User: I am looking at a 78-residue minibinder against a phage gp6-like head-tail connector protein.

Target: MSVTVERFKKAMNLDDVEEEDELIEGYLAAAEHSIKTAVGEDKLGNFYARKIVASLLDVAVIAVAGSYYTYRLSLSDAQAYPINLTSNAIIGQLRGLYDVFMEGEDE

Starting design: SNPRGLLIALRVLLQMARQGQLSNYFIEMLIEAIELLIEELDPRREPRDYRILRGYAARFKRALREQERRQRRERRRQ

This is the structural model for those sequences.
């Protein structure tokens, strides 16, 4: 998992949450799992290691895990809408890349 | 692939960046992702998408510089 707790904290402007590291790790793992489930399995480990795939995945993981962290207790879905829009758009790009990549592997 | 969904998301993200709702680090990650997407394009085959993504990269870079200037001004007031 290339999104570390430290990178997440930098992206979310968090500077004092050492006791929340285990919680944040859980959010990052859940986000990564959810996104990879939506995109596709990488049995050989070649797809998610690609630079563009990793870059898109990192943004999506931070967006989803950030939603878990910031908006999980929120009563307003309006504050979560831009993050959901972003993650869905990135998942769409990743699915497109995945389909082309897997076609090449079958040949 | 859903290029319309991506462009809508980028427009919303840019608005958030201009309103100070995104960290410097996250804006930097967005710029890197956009530049990698540009590298995947053939500008001869997909000239419109190439131009649009280059435009967003430039706009996010401007938004980052403007946010950094605001942050410096705020520190001077303290």

How does the design sit on the target?

Expert: Its first helix lays Leu6, Ile8, Ala9, Val12, Leu13 and Met16 along a target stretch bearing Pro82, Leu85, Thr86 and Gln93. Binder Ser23, in a loop, hydrogen-bonds to the backbone of target Ala11. On the binder's second helix, Tyr25, Phe26 and Met29 cover target Arg7, Lys10, Ala11, Asp58, Val59 and Ile62. Farther along, binder Leu36, Leu37 and Glu40 meet target Arg50, Lys51, Ile52 and Leu56.

All structures and effects on binding here are computed, not measured.

User: What does p.Glu32Asn do in the binder's second helix?

Expert: This mutant scores about level with the parent sequence, meaning the best design so far, which stays unchanged. Glutamate only grazes target Lys51 and Ser55. The shorter, neutral asparagine hydrogen-bonds to Ser55, with no evident benefit.

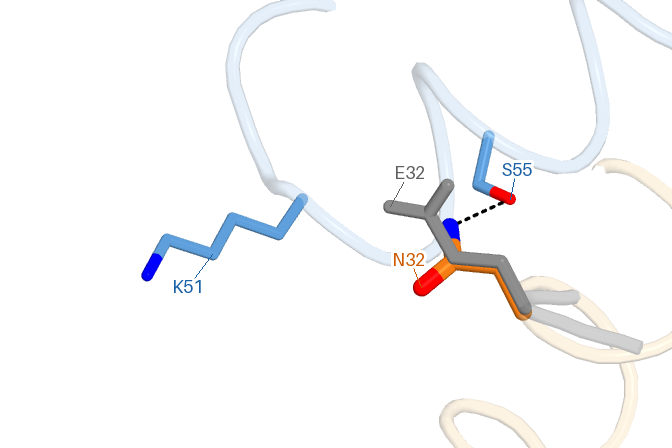
Binder p.Glu32Asn beside target Lys51 and Ser55, with the old side chain gray, the new one orange and target residues blue. These views use one predicted model apiece and draw its polar contacts as dashes; a bond that most other predictions lack is treated as absent in the text.

User: And p.Phe26Val, on the same helix?

Expert: It scores far below the parent sequence. Phenylalanine rests against a hydrophobic patch of target Ala11, Val59 and Ile62, which valine is probably too short to cover. The mutant cannot be placed reliably on the target, so its contacts are unknown.

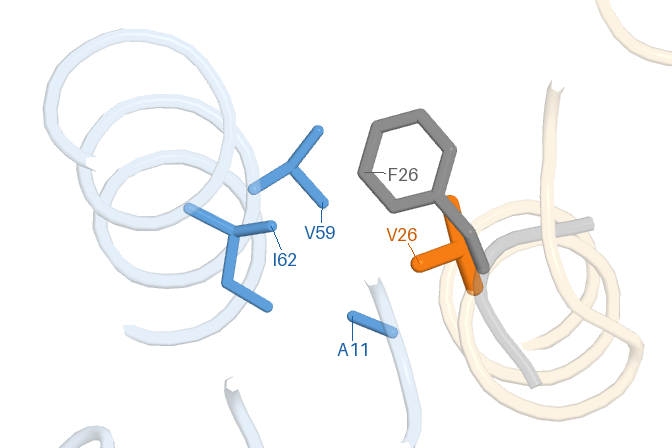
Binder p.Phe26Val with target Ala11, Val59 and Ile62.

User: How does p.Leu36Phe fare?

Expert: It scores about the same as the parent sequence, so leucine stays. Both side chains lie against target Lys51 and Ile52, and the ring also reaches Ser55. There seems to be room for extra bulk but little reward for it.

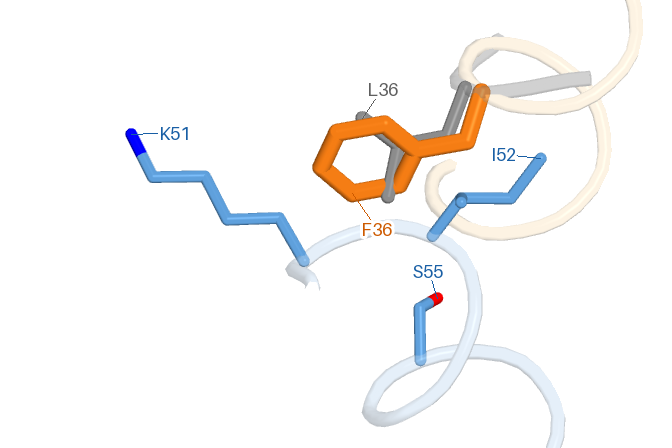
Binder p.Leu36Phe with target Lys51, Ile52 and Ser55.

User: What about p.Leu36Ala?

Expert: That mutant scores below the parent sequence. Alanine keeps target Ile52 but loses Lys51. Binder Leu30 and Ala33 pick up target Val59 and Ser55 respectively, apparently without making up for the shortened side chain.

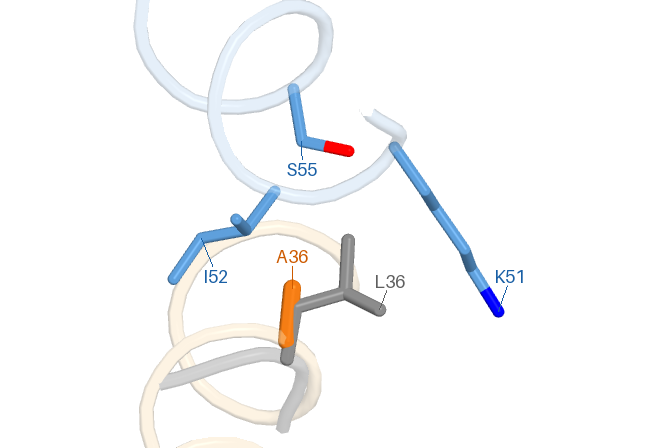
Target Lys51, Ile52 and Ser55 around binder p.Leu36Ala.

User: And p.Leu36Val?

Expert: Valine also scores below the parent sequence. It touches target Lys51 and Ile52 as leucine does, and binder Ser23 gains a hydrogen bond to the backbone of target Lys10, so the contacts do not explain the drop. Its shorter, beta-branched shape may suit this helical site less well.

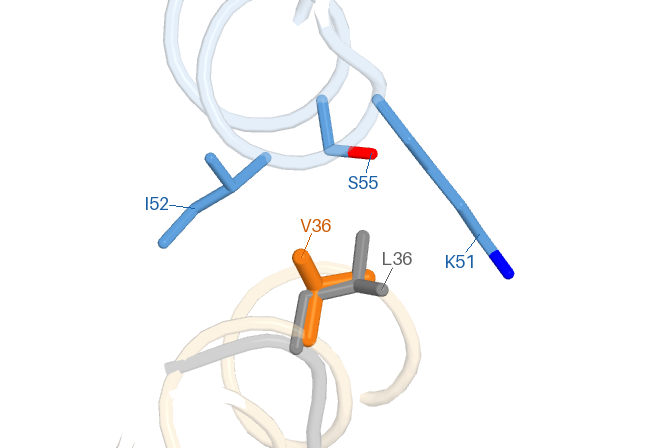
Binder p.Leu36Val near target Lys51, Ile52 and Ser55.

User: What happens with p.Met29Asp?

Expert: It scores far below the parent sequence. Methionine stretches from the second helix across target Asp58, Val59 and Ile62, whereas the mutant has no dependable modelled arrangement. A likely cause is that aspartate brings a negative charge to a hydrophobic surface, next to an acidic target residue.

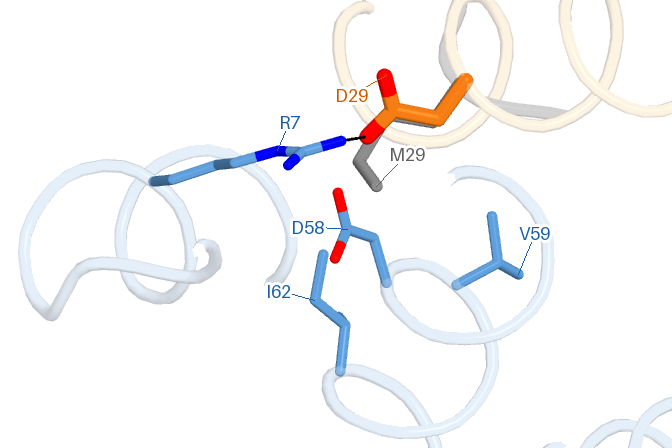
Binder p.Met29Asp with target Arg7, Asp58, Val59 and Ile62.

User: In the first helix, what does p.Leu13Tyr do?

Expert: This mutant scores above the parent sequence and takes its place. Leucine simply leans on target Thr86, while tyrosine keeps that contact and adds a hydrogen bond, plausibly suiting threonine's partly polar character.

The neighbours adjust too. Binder Ala9 and Val12 trade target Leu85 for Thr86, binder Met16 leaves target Pro82, and binder Ser23 gains a hydrogen bond to the backbone of target Lys10.

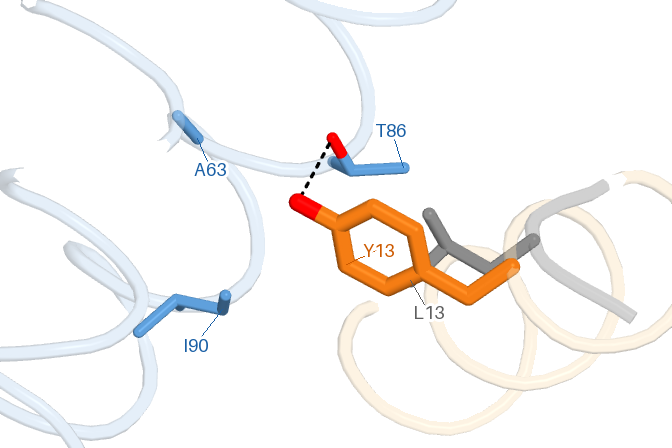
Binder p.Leu13Tyr with target Ala63, Thr86 and Ile90.

User: With Tyr13 in the binder, how does p.Leu36Asp compare?

Expert: It scores on a par with the parent sequence and is not kept. Like leucine, aspartate contacts target Lys51 and Ile52, but it adds a salt bridge to Lys51 and a hydrogen bond to target Ser55, which binder Ala33 now touches too. These polar interactions may offset the loss of hydrophobic bulk, as alanine and valine cannot.

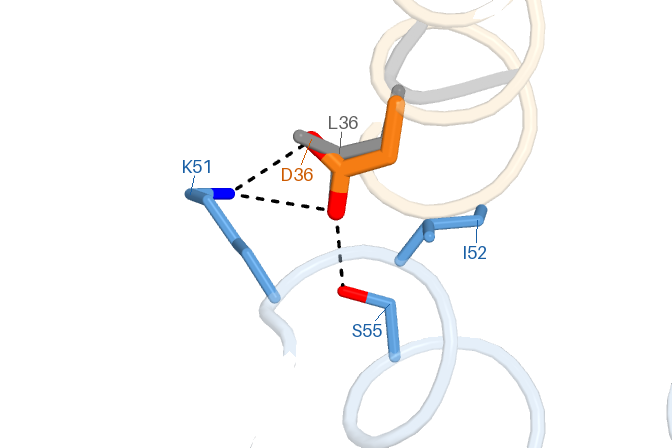
Binder p.Leu36Asp beside target Lys51, Ile52 and Ser55.

User: What does p.Glu32Asn do in this background?

Expert: Again it scores roughly even with the parent sequence. Here both glutamate and asparagine merely brush target Ser55, and the earlier hydrogen bond does not appear.

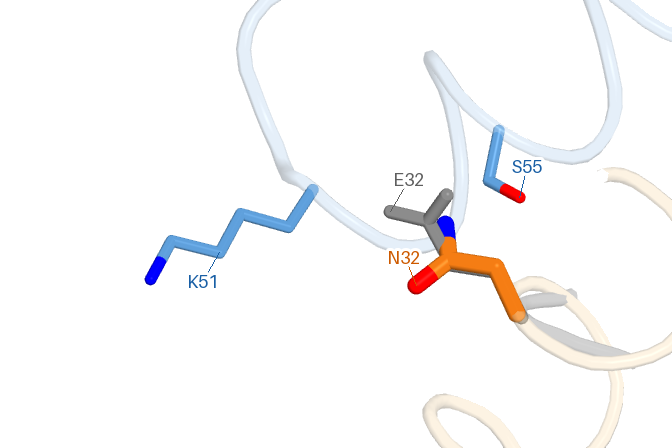
Binder p.Glu32Asn with target Lys51 and Ser55.

User: And p.Glu32Asp?

Expert: It scores neither clearly above nor below the parent sequence, so glutamate remains. Aspartate holds the same charge on a shorter arm and has the same glancing contact with target Ser55. The position appears peripheral to the interface.

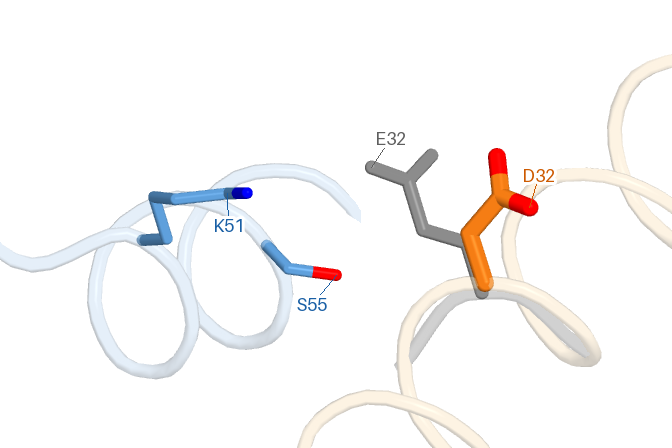
Target Lys51 and Ser55 near binder p.Glu32Asp.

User: What comes of p.Leu37Val, in the second helix?

Expert: The mutant scores above the parent sequence, and Val37 is carried forward with Tyr13. Valine sits against target Ile52 just as leucine does. The difference shows elsewhere, as binder Asn2, Gly5 and Leu6 gain backbone hydrogen bonds to target Gln93. The smaller side chain may let the start of the binder settle closer to the target.

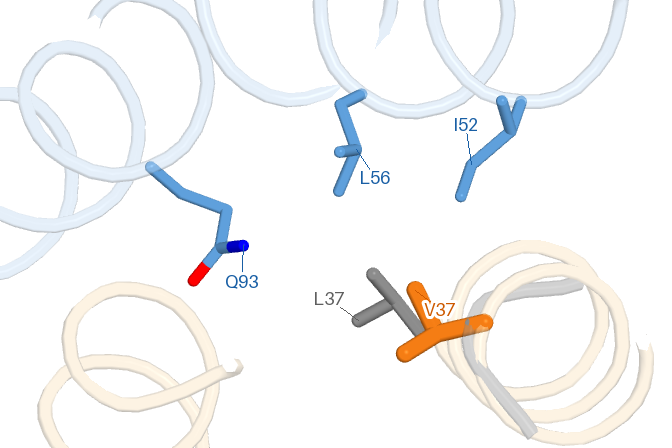
Binder p.Leu37Val with target Ile52, Leu56 and Gln93.

User: How about p.Ala9Leu, in the first helix?

Expert: It scores below the parent sequence. Alanine nestles against target Thr86 and Ile90, and leucine reaches Leu85 and Ala89 as well. However, binder Gly5 and Leu6 lose their backbone hydrogen bonds to target Gln93, and binder Ile8 comes off target Ala89. The added bulk probably props the helix away.

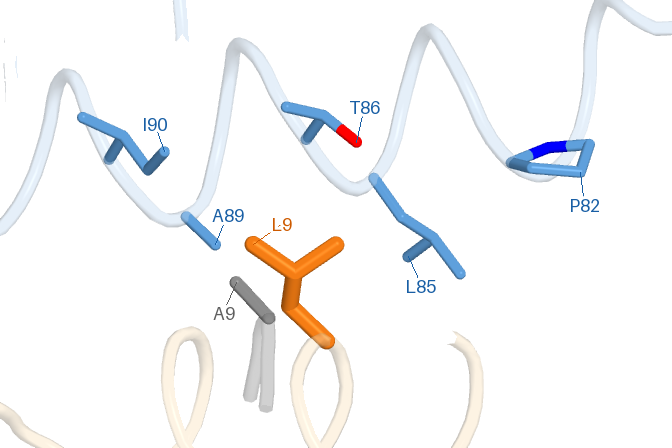
Binder p.Ala9Leu with target Pro82, Leu85, Thr86, Ala89 and Ile90.

User: And p.Ala9Val?

Expert: This one scores far below the parent sequence. Valine keeps target Thr86 but exchanges Ile90 for Leu85, and the same links to target Gln93 and Ala89 disappear. Since valine is smaller than leucine, size alone cannot explain the larger drop. Branching right beside the backbone may be especially awkward in a closely packed helix.

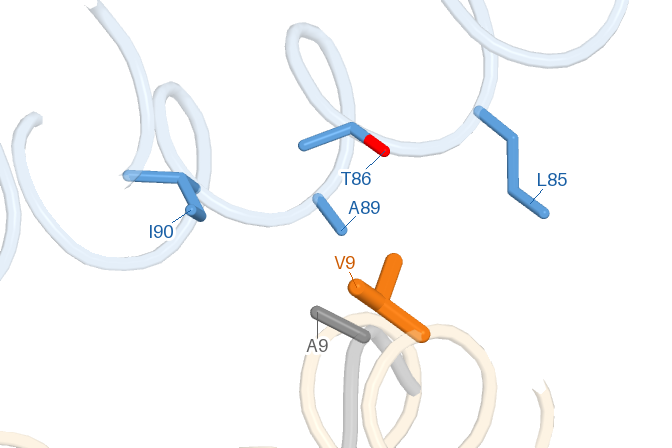
Binder p.Ala9Val with target Leu85, Thr86, Ala89 and Ile90.

User: What is the effect of p.Tyr25Glu, early in the second helix?

Expert: The substitution scores below the parent sequence. Tyrosine hydrogen-bonds to target Arg7 and spreads over Arg7, Lys10 and Ala11. Glutamate forms a salt bridge with Arg7 and still touches the other two. Meanwhile binder Met29 gains target Arg7, and binder Phe26 loses target Ala11. Charge pairing seems an incomplete replacement for the ring's broad surface.

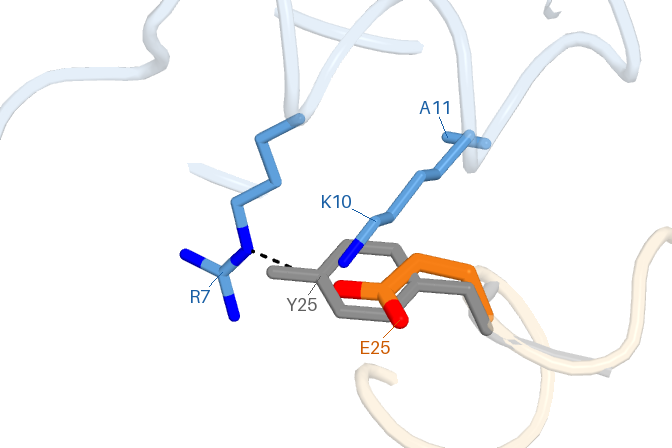
Binder p.Tyr25Glu with target Arg7, Lys10 and Ala11.

User: Next to it, how does p.Phe26Ile fare?

Expert: It scores far below the parent sequence. As with valine, no trustworthy placement emerges to compare with phenylalanine's fit on target Ala11, Val59 and Ile62. Hydrophobicity alone appears insufficient, and the patch probably needs the ring's reach and flat shape.

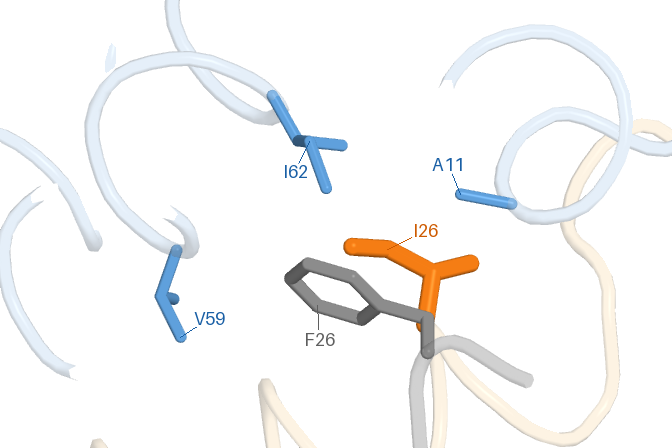
Target Ala11, Val59 and Ile62 around binder p.Phe26Ile.

User: What about p.Ala9Phe?

Expert: The mutant scores far below the parent sequence. The ring retains alanine's contacts with target Thr86 and Ile90 and extends to Val59, while binder Val12 gains target Pro82. Yet binder Gly5 and Leu6 again lose their hydrogen bonds to target Gln93, and binder Ile8 loses target Ala89. Each larger residue tried here seems to unseat the start of the helix.

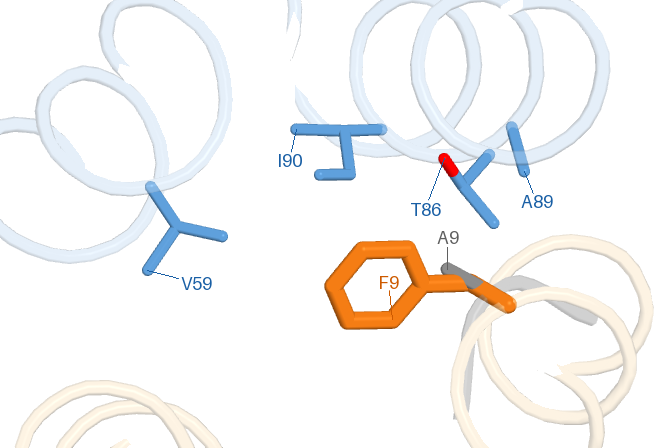
Binder p.Ala9Phe with target Val59, Thr86, Ala89 and Ile90.

User: Farther along that helix, what does p.Met16Gln do?

Expert: It scores above the parent sequence, so Gln16 joins Tyr13 and Val37 in the binder. Methionine has no consistent target contact in this background, and glutamine only skims target Pro82. That hardly explains the gain, though a polar side chain may be more comfortable at the interface's edge.

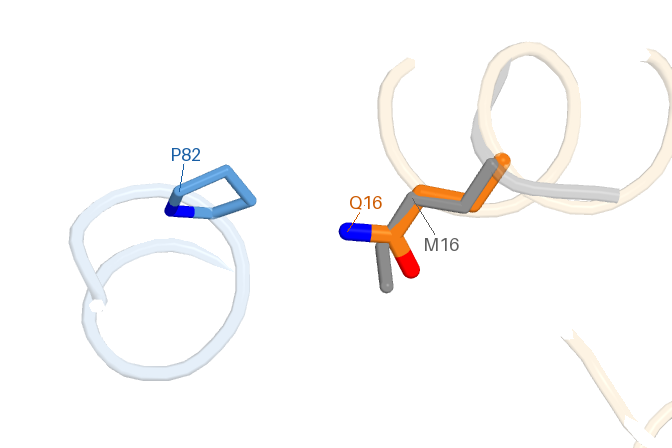
Binder p.Met16Gln beside target Pro82.

User: What happens with p.Tyr13Leu, which restores the starting residue?

Expert: It scores far below the parent sequence. Tyrosine's hydrogen bond and close contact with target Thr86 give way to a faint touch. Binder Val37 gains target Leu56, but binder Gly5 and Leu6 lose their hydrogen bonds to target Gln93, and binder Ile8 leaves target Ala89. This suggests that tyrosine helps position the whole first helix.

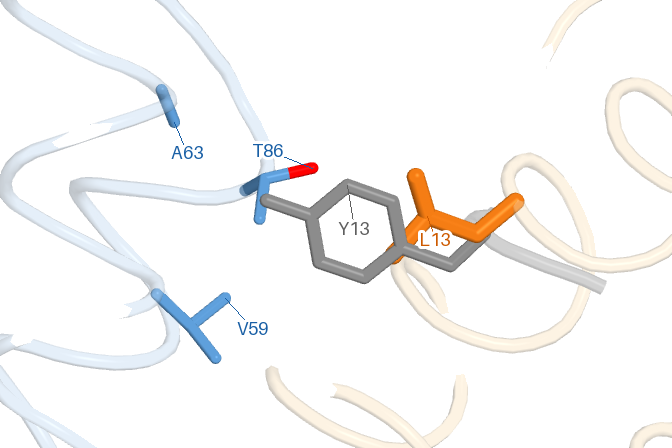
Binder p.Tyr13Leu with target Val59, Ala63 and Thr86.

User: And p.Pro3Asn, in the binder's opening loop?

Expert: It scores much like the parent sequence, and proline stays. Asparagine turns a marginal contact with target Gln93 into a hydrogen bond. Any benefit may be cancelled by giving up proline's rigidity.

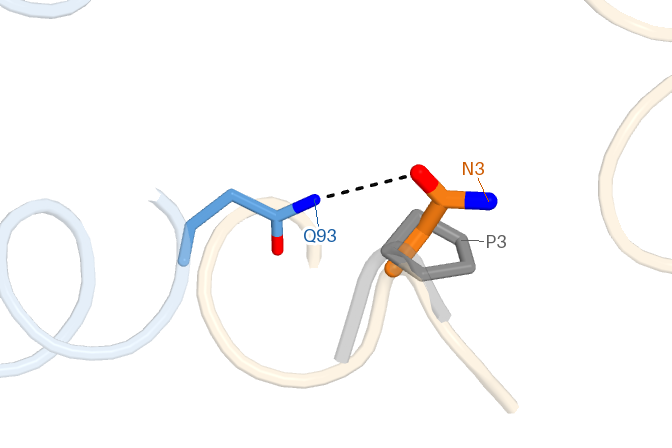
Binder p.Pro3Asn beside target Gln93.

User: Which design ranks highest overall?

Expert: The one carrying p.Leu13Tyr, p.Met16Gln and p.Leu37Val. It scores far above the starting design, and its interface is predicted with confidence.

Its sequence: SNPRGLLIALRVYLQQARQGQLSNYFIEMLIEAIELVIEELDPRREPRDYRILRGYAARFKRALREQERRQRRERRRQ

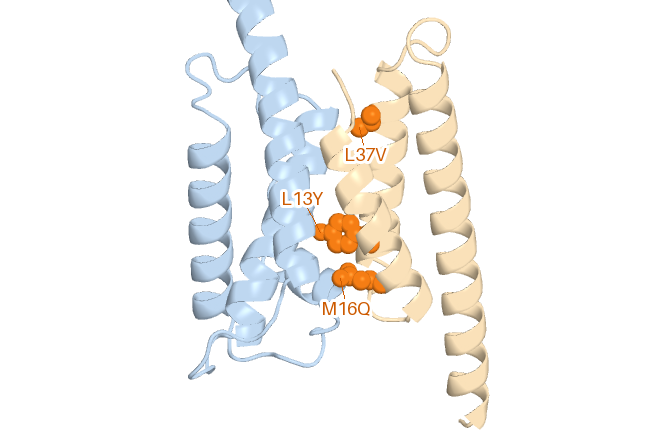
The whole final complex, with the target pale blue, the binder pale orange and side chains that differ from the start as orange spheres.

User: What does this target want from a binder?

Expert: The predictions favor a hydrophobic centre, with binder Phe26 and Met29 over target Val59 and Ile62 and binder Leu30 alongside. Next to it they favor aromatic binder Tyr25 against target Arg7, Lys10 and Ala11, while binder Ser23 hydrogen-bonds to the nearby target backbone.

On the binder's first helix, they favor tiny Ala9 against target Thr86 and Ile90, a tyrosine at 13 that both touches and hydrogen-bonds to that threonine, and polar glutamine over methionine at 16. On the second, valine is preferred to leucine at 37, and comes with backbone hydrogen bonds from the start of the binder to target Gln93. Binder position 36 accepts leucine, phenylalanine or a salt-bridging aspartate, and positions 3 and 32 are indifferent to the substitutions tried. Binder Glu40 pairs with target Arg50, though no mutant tests its worth.

The predictions argue against valine or isoleucine at binder position 26, an acidic residue at 25 or 29, alanine or valine at 36, leucine at 13, and added bulk at 9, even when that bulk touches more of the target.